The target is a bacterial protein containing a polymerase beta nucleotidyltransferase domain. The site is largely helical, mixing aromatic side chains with asparagines and positively charged residues.

Target sequence: MQDMDKKNALILGRDYVNFLVSNRYYNVKEAFLFGSYTRGRFNDDSDIDIALVLAGYKDTIKELSNLMRLRRNFDLRIEPHPITEEDFKSGNPFAEEIKKGVKIL

Starting antibody Fv: VH: EVQLVQSGAEVKKPGASVKVSCKASGYNFDYSDLHWVRQAPGQGLEWIGGIIPAPELTKYRQKFQGRVTMTADTSTSTVYMELSSLRSEDTAVYYCARLEILLTDDGVVERLSVWGQGTLVTVSS VL: DVQVTQSPSSLSASVGDRVTITCRSSQSLQDEFGNNLLSWYLHKPGKAPQLLIYEASSRYSGVPDRFSGSGSGTDFTLTISSLQPEDFATYYCMQPESFPFTFGQGTKVEIK

Folding the sequences together gives this model.
Amino acid sequence: MQDMDKKNALILGRDYVNFLVSNRYYNVKEAFLFGSYTRGRFNDDSDIDIALVLAGYKDTIKELSNLMRLRRNFDLRIEPHPITEEDFKSGNPFAEEIKKGVKIL
Amino acid sequence: EVQLVQSGAEVKKPGASVKVSCKASGYNFDYSDLHWVRQAPGQGLEWIGGIIPAPELTKYRQKFQGRVTMTADTSTSTVYMELSSLRSEDTAVYYCARLEILLTDDGVVERLSVWGQGTLVTVSS
Amino acid sequence: DVQVTQSPSSLSASVGDRVTITCRSSQSLQDEFGNNLLSWYLHKPGKAPQLLIYEASSRYSGVPDRFSGSGSGTDFTLTISSLQPEDFATYYCMQPESFPFTFGQGTKVEIK
């Protein structure tokens, strides 16, 4: 975990998602690693951008707050990005960026 | 119910190492924090460090950095805390405790809710 | 490191007394969402510590109503409204807001 590369970012992202699912904090339908780690140009300070397609949430600010709190026992470079199933299925630019990433769930 | 059961008392000489075990049951071991806290005679409680068993993420108090190693065996649901280069001031009761992390209506809650029974480590000549 | 300091270090009281213990933090324990990250523990010799209060004021399951916590930011109080024989123990505040987790030095509550 000293050096962060795409393989280690994937492992850490999957473990964070498994932490959320196994403790039943969220109903995660899909999850993706996206952003700088999928482009192959990153450093130790790059965010580990994890998209979380969540069932049943309605308040993005509240859910982001909870997800940021829950990451602190992992790596603080984890940047969670919650999105509803409805928004993920839409043609919006953020959903399209996520779909270019690596599916981890 | 959640339980943490620790290994038995140890007597060690200065300069030796000790490895204390904490076997967990009743919850999802792999993704739950376990922390170690000690109490030396006549002293208060002192946090040593913590571990998430998978993928074995550790955090140590700086004064123990380089002397403490925490590991986990997910197949036996057991965490180990090893303290090396023991000194007489390391004589203490060592506790493991589960850091419970809950998502509630009011947000995330963190608390050391379940503790092991304690392990006395005595360091003497 | 965040330091937490308790007052008093010890006190003597009788059954039925109201007891107040304070904890002061060197930094605010309020997170960006308004939660106050301070816990209170009870510890008796030969026993594991027991959680009483979390998040400054929330009582843990099974803890009697005579225990209450209050405060925010840097100043926190544990109150026992009517001391019982089983309450003679050492009490610790602890902050899990940041690593390293830190405990107060303890307050020993003794029978008068």

Binder residues are marked HC (heavy chain) or LC (light chain) and numbered sequentially along each chain; unmarked residues belong to the target. None of these binders has been made or assayed, so all structures and outcomes are predictions.

At the start, CDR-H1 and CDR-H2 cover the patch around Phe19, Asn73 and Phe74. CDR-H3 lies across Tyr25, Tyr26 and Asn66 and forms salt bridges with Arg69 and Arg72, which the light chain also reaches.

Would asparagine in place of LC Phe99 improve predicted binding?

Result: No, it is a lateral change. This CDR-L3 ring only grazes Arg72 and Asn73, and asparagine makes no lasting contact. The hydrogen bond from HC Asp33 to Asn73 also disappears, apparently at little cost.

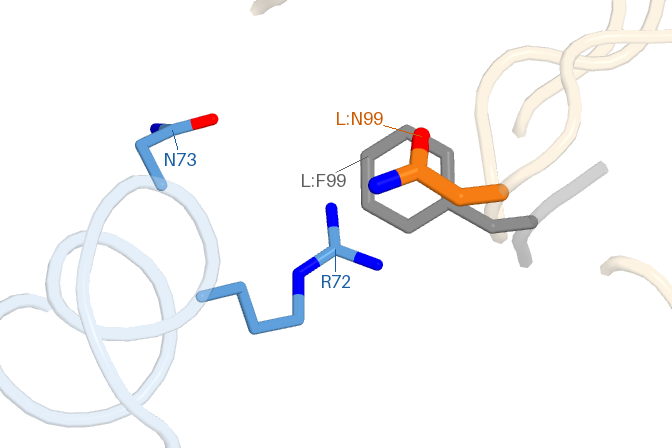
Asparagine (orange) in place of LC Phe99 (gray), with target residues Arg72 and Asn73 (blue). Each close-up shows one of several predicted models, with close polar atoms joined by dashes; the text goes by what most predictions agree on, which may be fewer bonds.

Does tyrosine in place of HC Leu99, with glycine in place of LC Phe99, favour binding or disfavour it?

Result: The pair is predicted to disfavour it. HC Leu99, in CDR-H3, has no stable target contact, and the candidate yields no reliable pose to inspect. Added bulk at one position or a missing side chain at the other may disturb the loops.

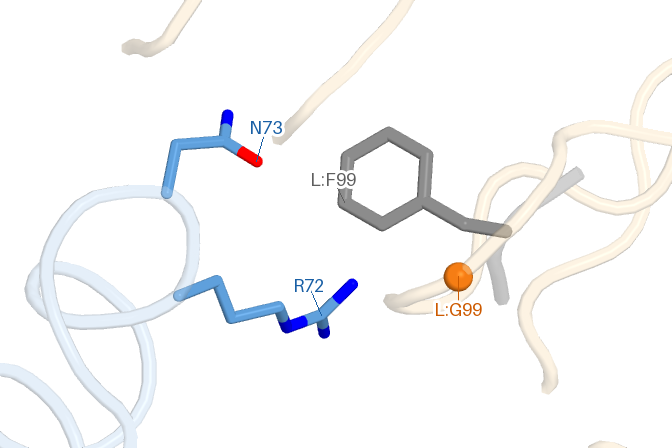
Glycine in place of LC Phe99, with Arg72 and Asn73.

What is the binding outcome of phenylalanine in place of HC Lys59?

Result: A large predicted reduction. The CDR-H2 lysine merely brushes Arg72, Asn73 and Phe74, and the candidate cannot be placed with confidence. Such light contacts do not explain the loss.

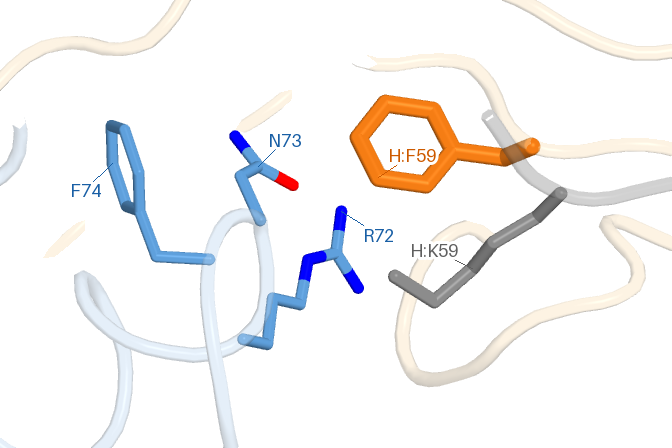
Phenylalanine in place of HC Lys59, with Arg72, Asn73 and Phe74.

Would tryptophan in place of HC Leu103 improve the working design?

Result: No, a major setback is predicted. This CDR-H3 leucine nestles against Tyr25, Tyr26 and Asn66. No dependable pose emerges with tryptophan, whose double ring is probably too large for that space.

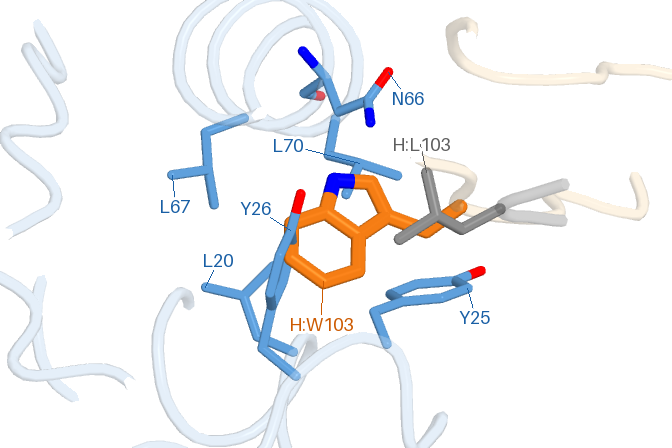
Tryptophan in place of HC Leu103, overlaid on the earlier pose near Tyr25, Tyr26 and Asn66.

Do phenylalanine in place of HC Lys59 and tryptophan in place of HC Glu110 favour binding or disfavour it?

Result: They strongly disfavour it in the prediction. Tryptophan cannot keep the CDR-H3 glutamate's salt bridges to Arg69 and Arg72, and the pose is uncertain. However, HC Phe59 is damaging alone, so the tryptophan's share is unknown.

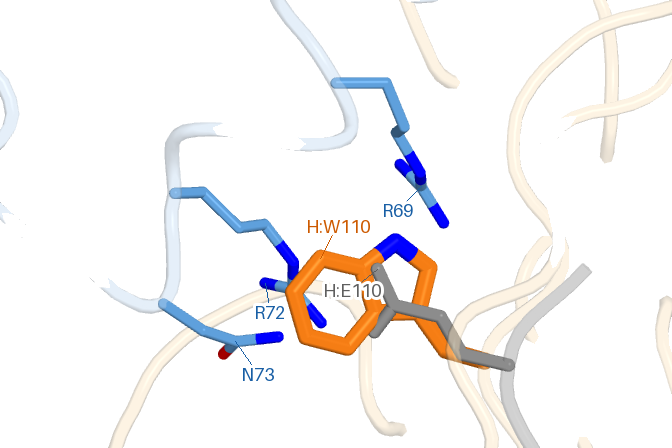
Tryptophan in place of HC Glu110, overlaid on the earlier pose near Arg69, Arg72 and Asn73.

What happens to binding with tyrosine in place of LC Leu37?

Result: A large predicted improvement, and this candidate becomes the working design. The CDR-L1 leucine hardly reaches Arg69, whereas tyrosine rests against it. An aromatic face suits arginine's flat, charged group, which plausibly explains the gain.

Elsewhere, HC Pro55 now meets Phe74, HC Ile101 meets Asn73, and HC Glu110 hydrogen-bonds to Asn73. That asparagine loses its bond to HC Asp33 and its packing with HC Ile52.

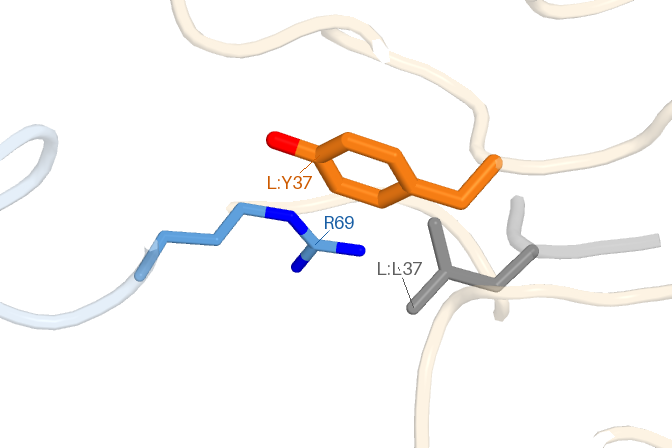
Tyrosine in place of LC Leu37, with Arg69.

Would histidine in place of HC Pro55 improve on this working design?

Result: No, predicted binding stays level. The CDR-H2 proline lies against Asp15 and Phe74; histidine leaves Phe74 and adds a hydrogen bond to Asp15. HC Lys59 bonds to the Arg72 backbone, while Asn73 regains HC Ile52 but loses HC Ile101 and HC Glu110. The exchanges appear to cancel, and proline stays.

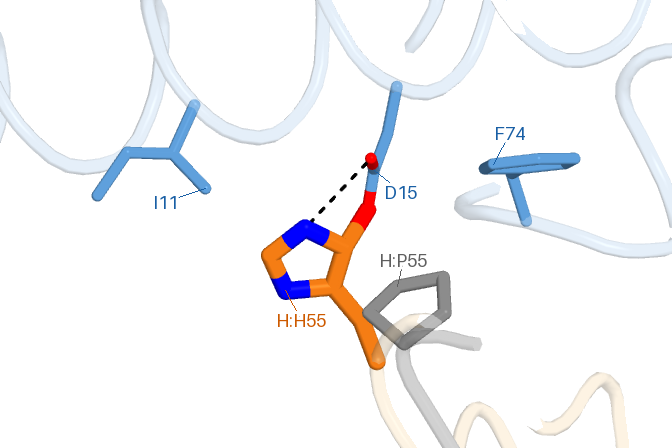
Histidine in place of HC Pro55, with Ile11, Asp15 and Phe74.

Does threonine in place of HC Gly107 favour or disfavour modelled binding?

Result: Neither, it seems. The CDR-H3 glycine skims Lys62 and Asn66, and threonine skims only Asn66. HC Tyr31 gains a hydrogen bond to Asp15 and HC Ile52 meets Asn73, without evident benefit.

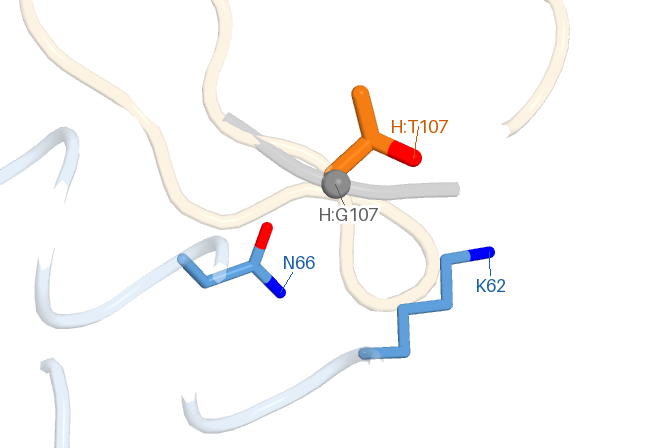
Threonine in place of HC Gly107, with Lys62 and Asn66.

What is the binding outcome of tyrosine in place of HC Asp106?

Result: No meaningful shift is predicted. The CDR-H3 aspartate scarcely contacts Lys62. With tyrosine, a backbone hydrogen bond to Lys62 forms and HC Ile52 meets Asn73, but the new ring finds no packing partner.

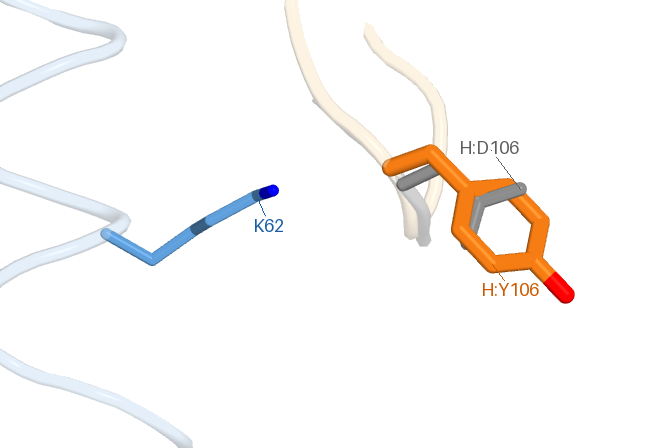
Tyrosine in place of HC Asp106, with Lys62.

Would aspartate in place of HC Ile52, together with leucine in place of LC Phe33, improve the working design?

Result: No, the prediction is a severe setback. HC Ile52 sits against Phe74, while LC Phe33 spans Ile61, Lys62 and Ser65. A charge beside Phe74 or the loss of the broad CDR-L1 ring could each be costly, but the candidate has no trustworthy pose and neither substitution is tried alone.

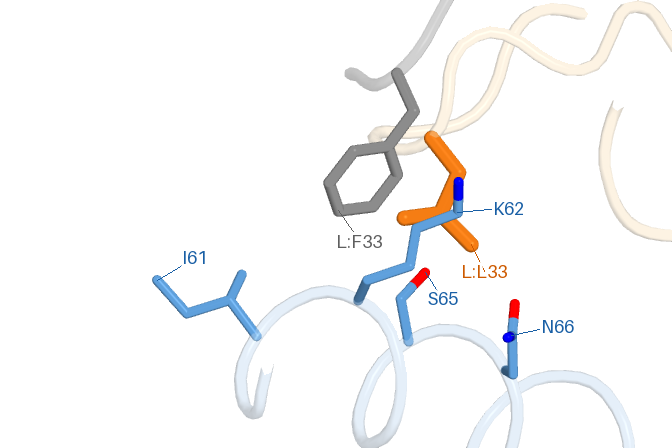
Leucine in place of LC Phe33, overlaid on the earlier pose near Ile61, Lys62 and Ser65.

Do alanine in place of HC Asp33 and methionine in place of HC Glu110 favour binding or disfavour it?

Result: They are expected to disfavour it. Alanine gives up a faint CDR-H1 contact with Asn73. Neutral methionine only brushes Arg69 and Asn73, forfeiting both salt bridges and the hydrogen bond to Asn73. LC Pro96 also loses its backbone bonds to both arginines.

A new hydrogen bond from LC Glu32 to Ser65 and a salt bridge from LC Glu97 to Arg69 do not compensate. Losing HC Glu110 seems the likelier cause, though it is not isolated.

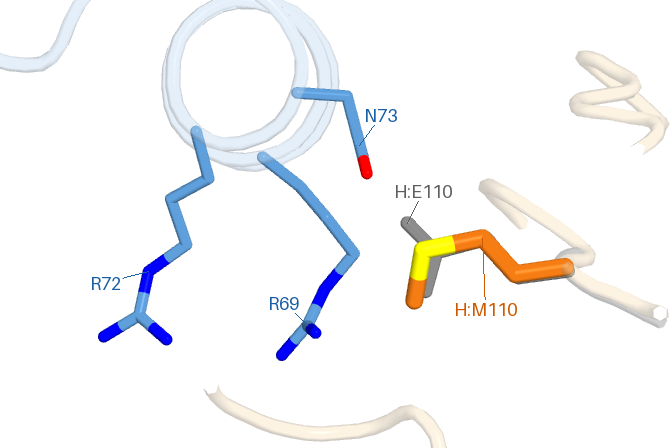
Methionine in place of HC Glu110, with Arg69, Arg72 and Asn73.

What does tryptophan in place of HC Ile101 do to binding?

Result: Predicted binding falls sharply. This CDR-H3 isoleucine fits against Tyr25 and Asn73 and makes a backbone hydrogen bond to Tyr25. The bulkier ring may push the loop away, though there is no reliable pose to confirm it.

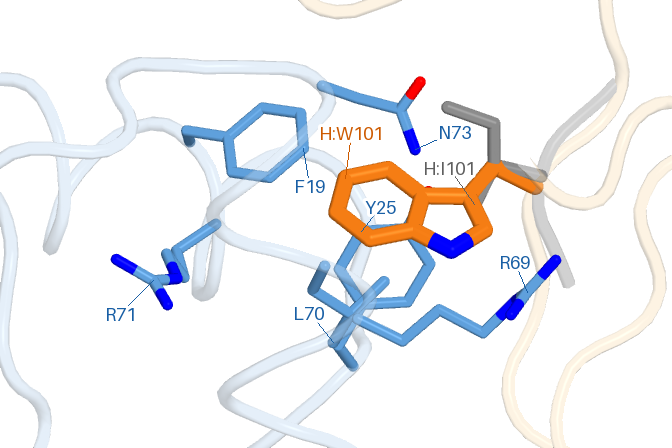
Tryptophan in place of HC Ile101, overlaid on the earlier pose near Phe19, Tyr25, Leu70 and Asn73.

Would phenylalanine in place of LC Tyr37 improve predicted binding?

Result: No, it is a sideways step, and tyrosine stays. Both rings lie against Arg69, suggesting that the hydroxyl is dispensable. The heavy-chain contacts that shifted with tyrosine's arrival all revert, so they probably contribute little to its advantage.

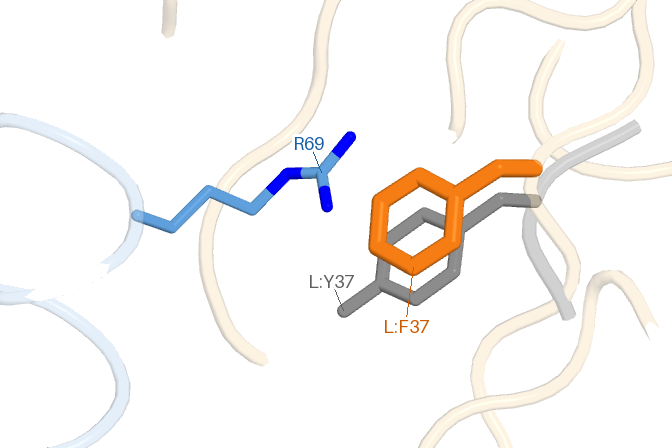
Phenylalanine in place of LC Tyr37, with Arg69.

Do threonine in place of HC Leu57 and serine in place of HC Asp106 favour binding or disfavour it?

Result: They are predicted to favour it, and both enter the working design. The smaller threonine keeps leucine's CDR-H2 contact with Phe74, and serine makes a backbone hydrogen bond to Lys62, which aspartate only grazed. HC Asn28 gains a bond to the Ser22 backbone, and HC Ile52 reaches Phe19. The smaller side chains may let the loops settle better, but neither can be credited alone.

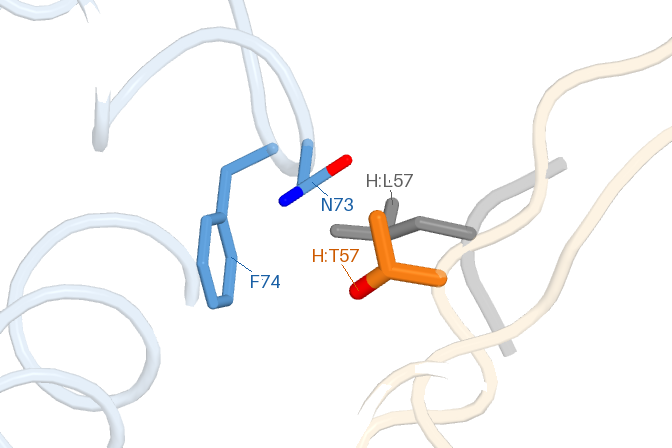
Threonine in place of HC Leu57, with Asn73 and Phe74.

What is the binding outcome of tyrosine in place of HC Leu103 plus aspartate in place of HC Glu110?

Result: A steep predicted reduction, with no convincing pose. Tyrosine may crowd leucine's niche at Tyr25, Tyr26 and Asn66. Aspartate keeps the negative charge but has less reach toward Arg69 and Arg72.

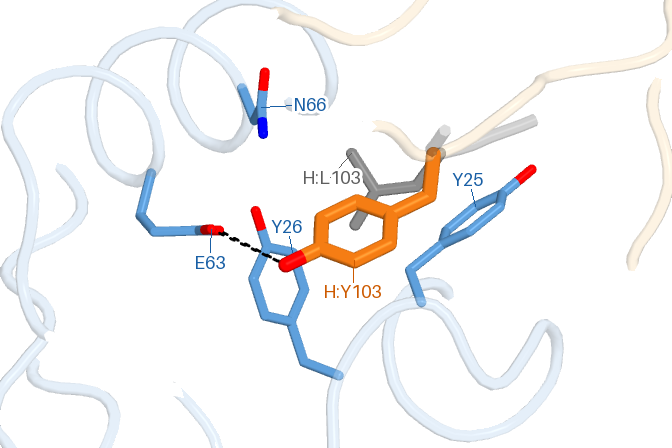
Tyrosine in place of HC Leu103, with Tyr25, Tyr26, Glu63 and Asn66.

Would tyrosine in place of HC Leu103, on its own, improve the working design?

Result: No, it is a major predicted setback, again without a dependable pose. This substitution suffices to explain the previous loss, leaving the aspartate's effect unknown. Since tryptophan also fares badly, the space beside Tyr25 and Tyr26 seems to suit a compact aliphatic group better than a large ring.

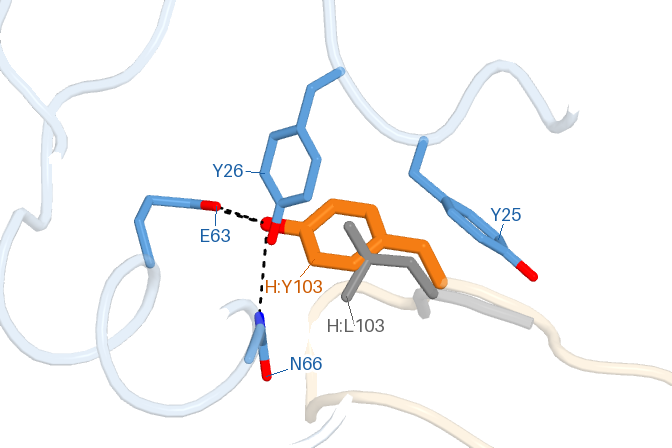
Tyrosine alone in place of HC Leu103, with Tyr25, Tyr26, Glu63 and Asn66.

Does glutamine in place of HC Ser106 favour or disfavour computed binding?

Result: Neither, apparently, so serine stays. Glutamine loses the backbone hydrogen bond and only skims Lys62. Tyrosine here gained that bond without benefit, so it probably matters little.

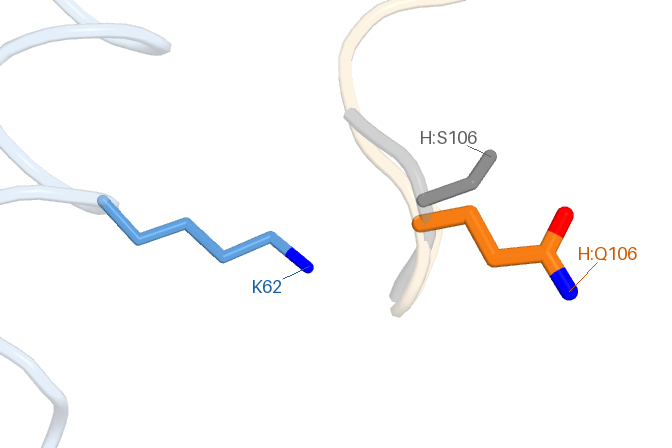
Glutamine in place of HC Ser106, with Lys62.

The best design overall carries LC Tyr37, HC Thr57 and HC Ser106. It is predicted to bind far better than the start, and its interface is modelled with moderate confidence.

Final sequence: VH: EVQLVQSGAEVKKPGASVKVSCKASGYNFDYSDLHWVRQAPGQGLEWIGGIIPAPETTKYRQKFQGRVTMTADTSTSTVYMELSSLRSEDTAVYYCARLEILLTDSGVVERLSVWGQGTLVTVSS VL: DVQVTQSPSSLSASVGDRVTITCRSSQSLQDEFGNNYLSWYLHKPGKAPQLLIYEASSRYSGVPDRFSGSGSGTDFTLTISSLQPEDFATYYCMQPESFPFTFGQGTKVEIK

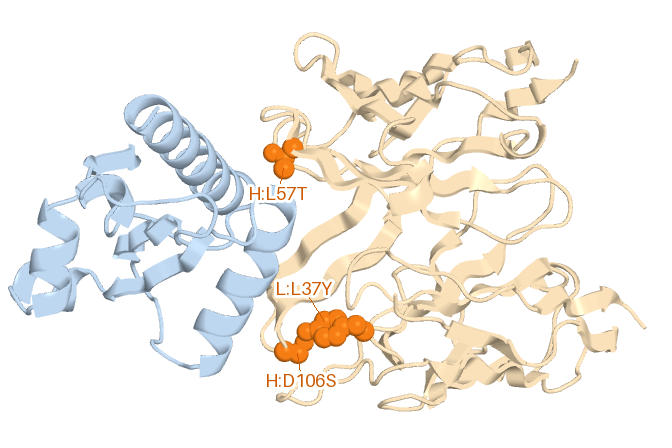
The final complex, with the target pale blue, the binder pale orange and the side chains that differ from the start as orange spheres.

Against this target, the predictions favour an aromatic ring at LC position 37 to cover Arg69, and moderately sized aliphatic side chains, HC Ile101 and HC Leu103, beside Tyr25. Paired substitutions give less direct support for keeping HC Glu110 between Arg69 and Arg72, HC Ile52 against Phe74 and LC Phe33 over Ile61, Lys62 and Ser65, and for combining small polar residues at HC positions 57 and 106.

HC positions 55, 106 and 107 tolerate the single substitutions tried, and an extra hydrogen bond there does not by itself improve predicted binding. The predictions argue most clearly against tryptophan at HC position 101, tryptophan or tyrosine at HC position 103, and phenylalanine in place of HC Lys59.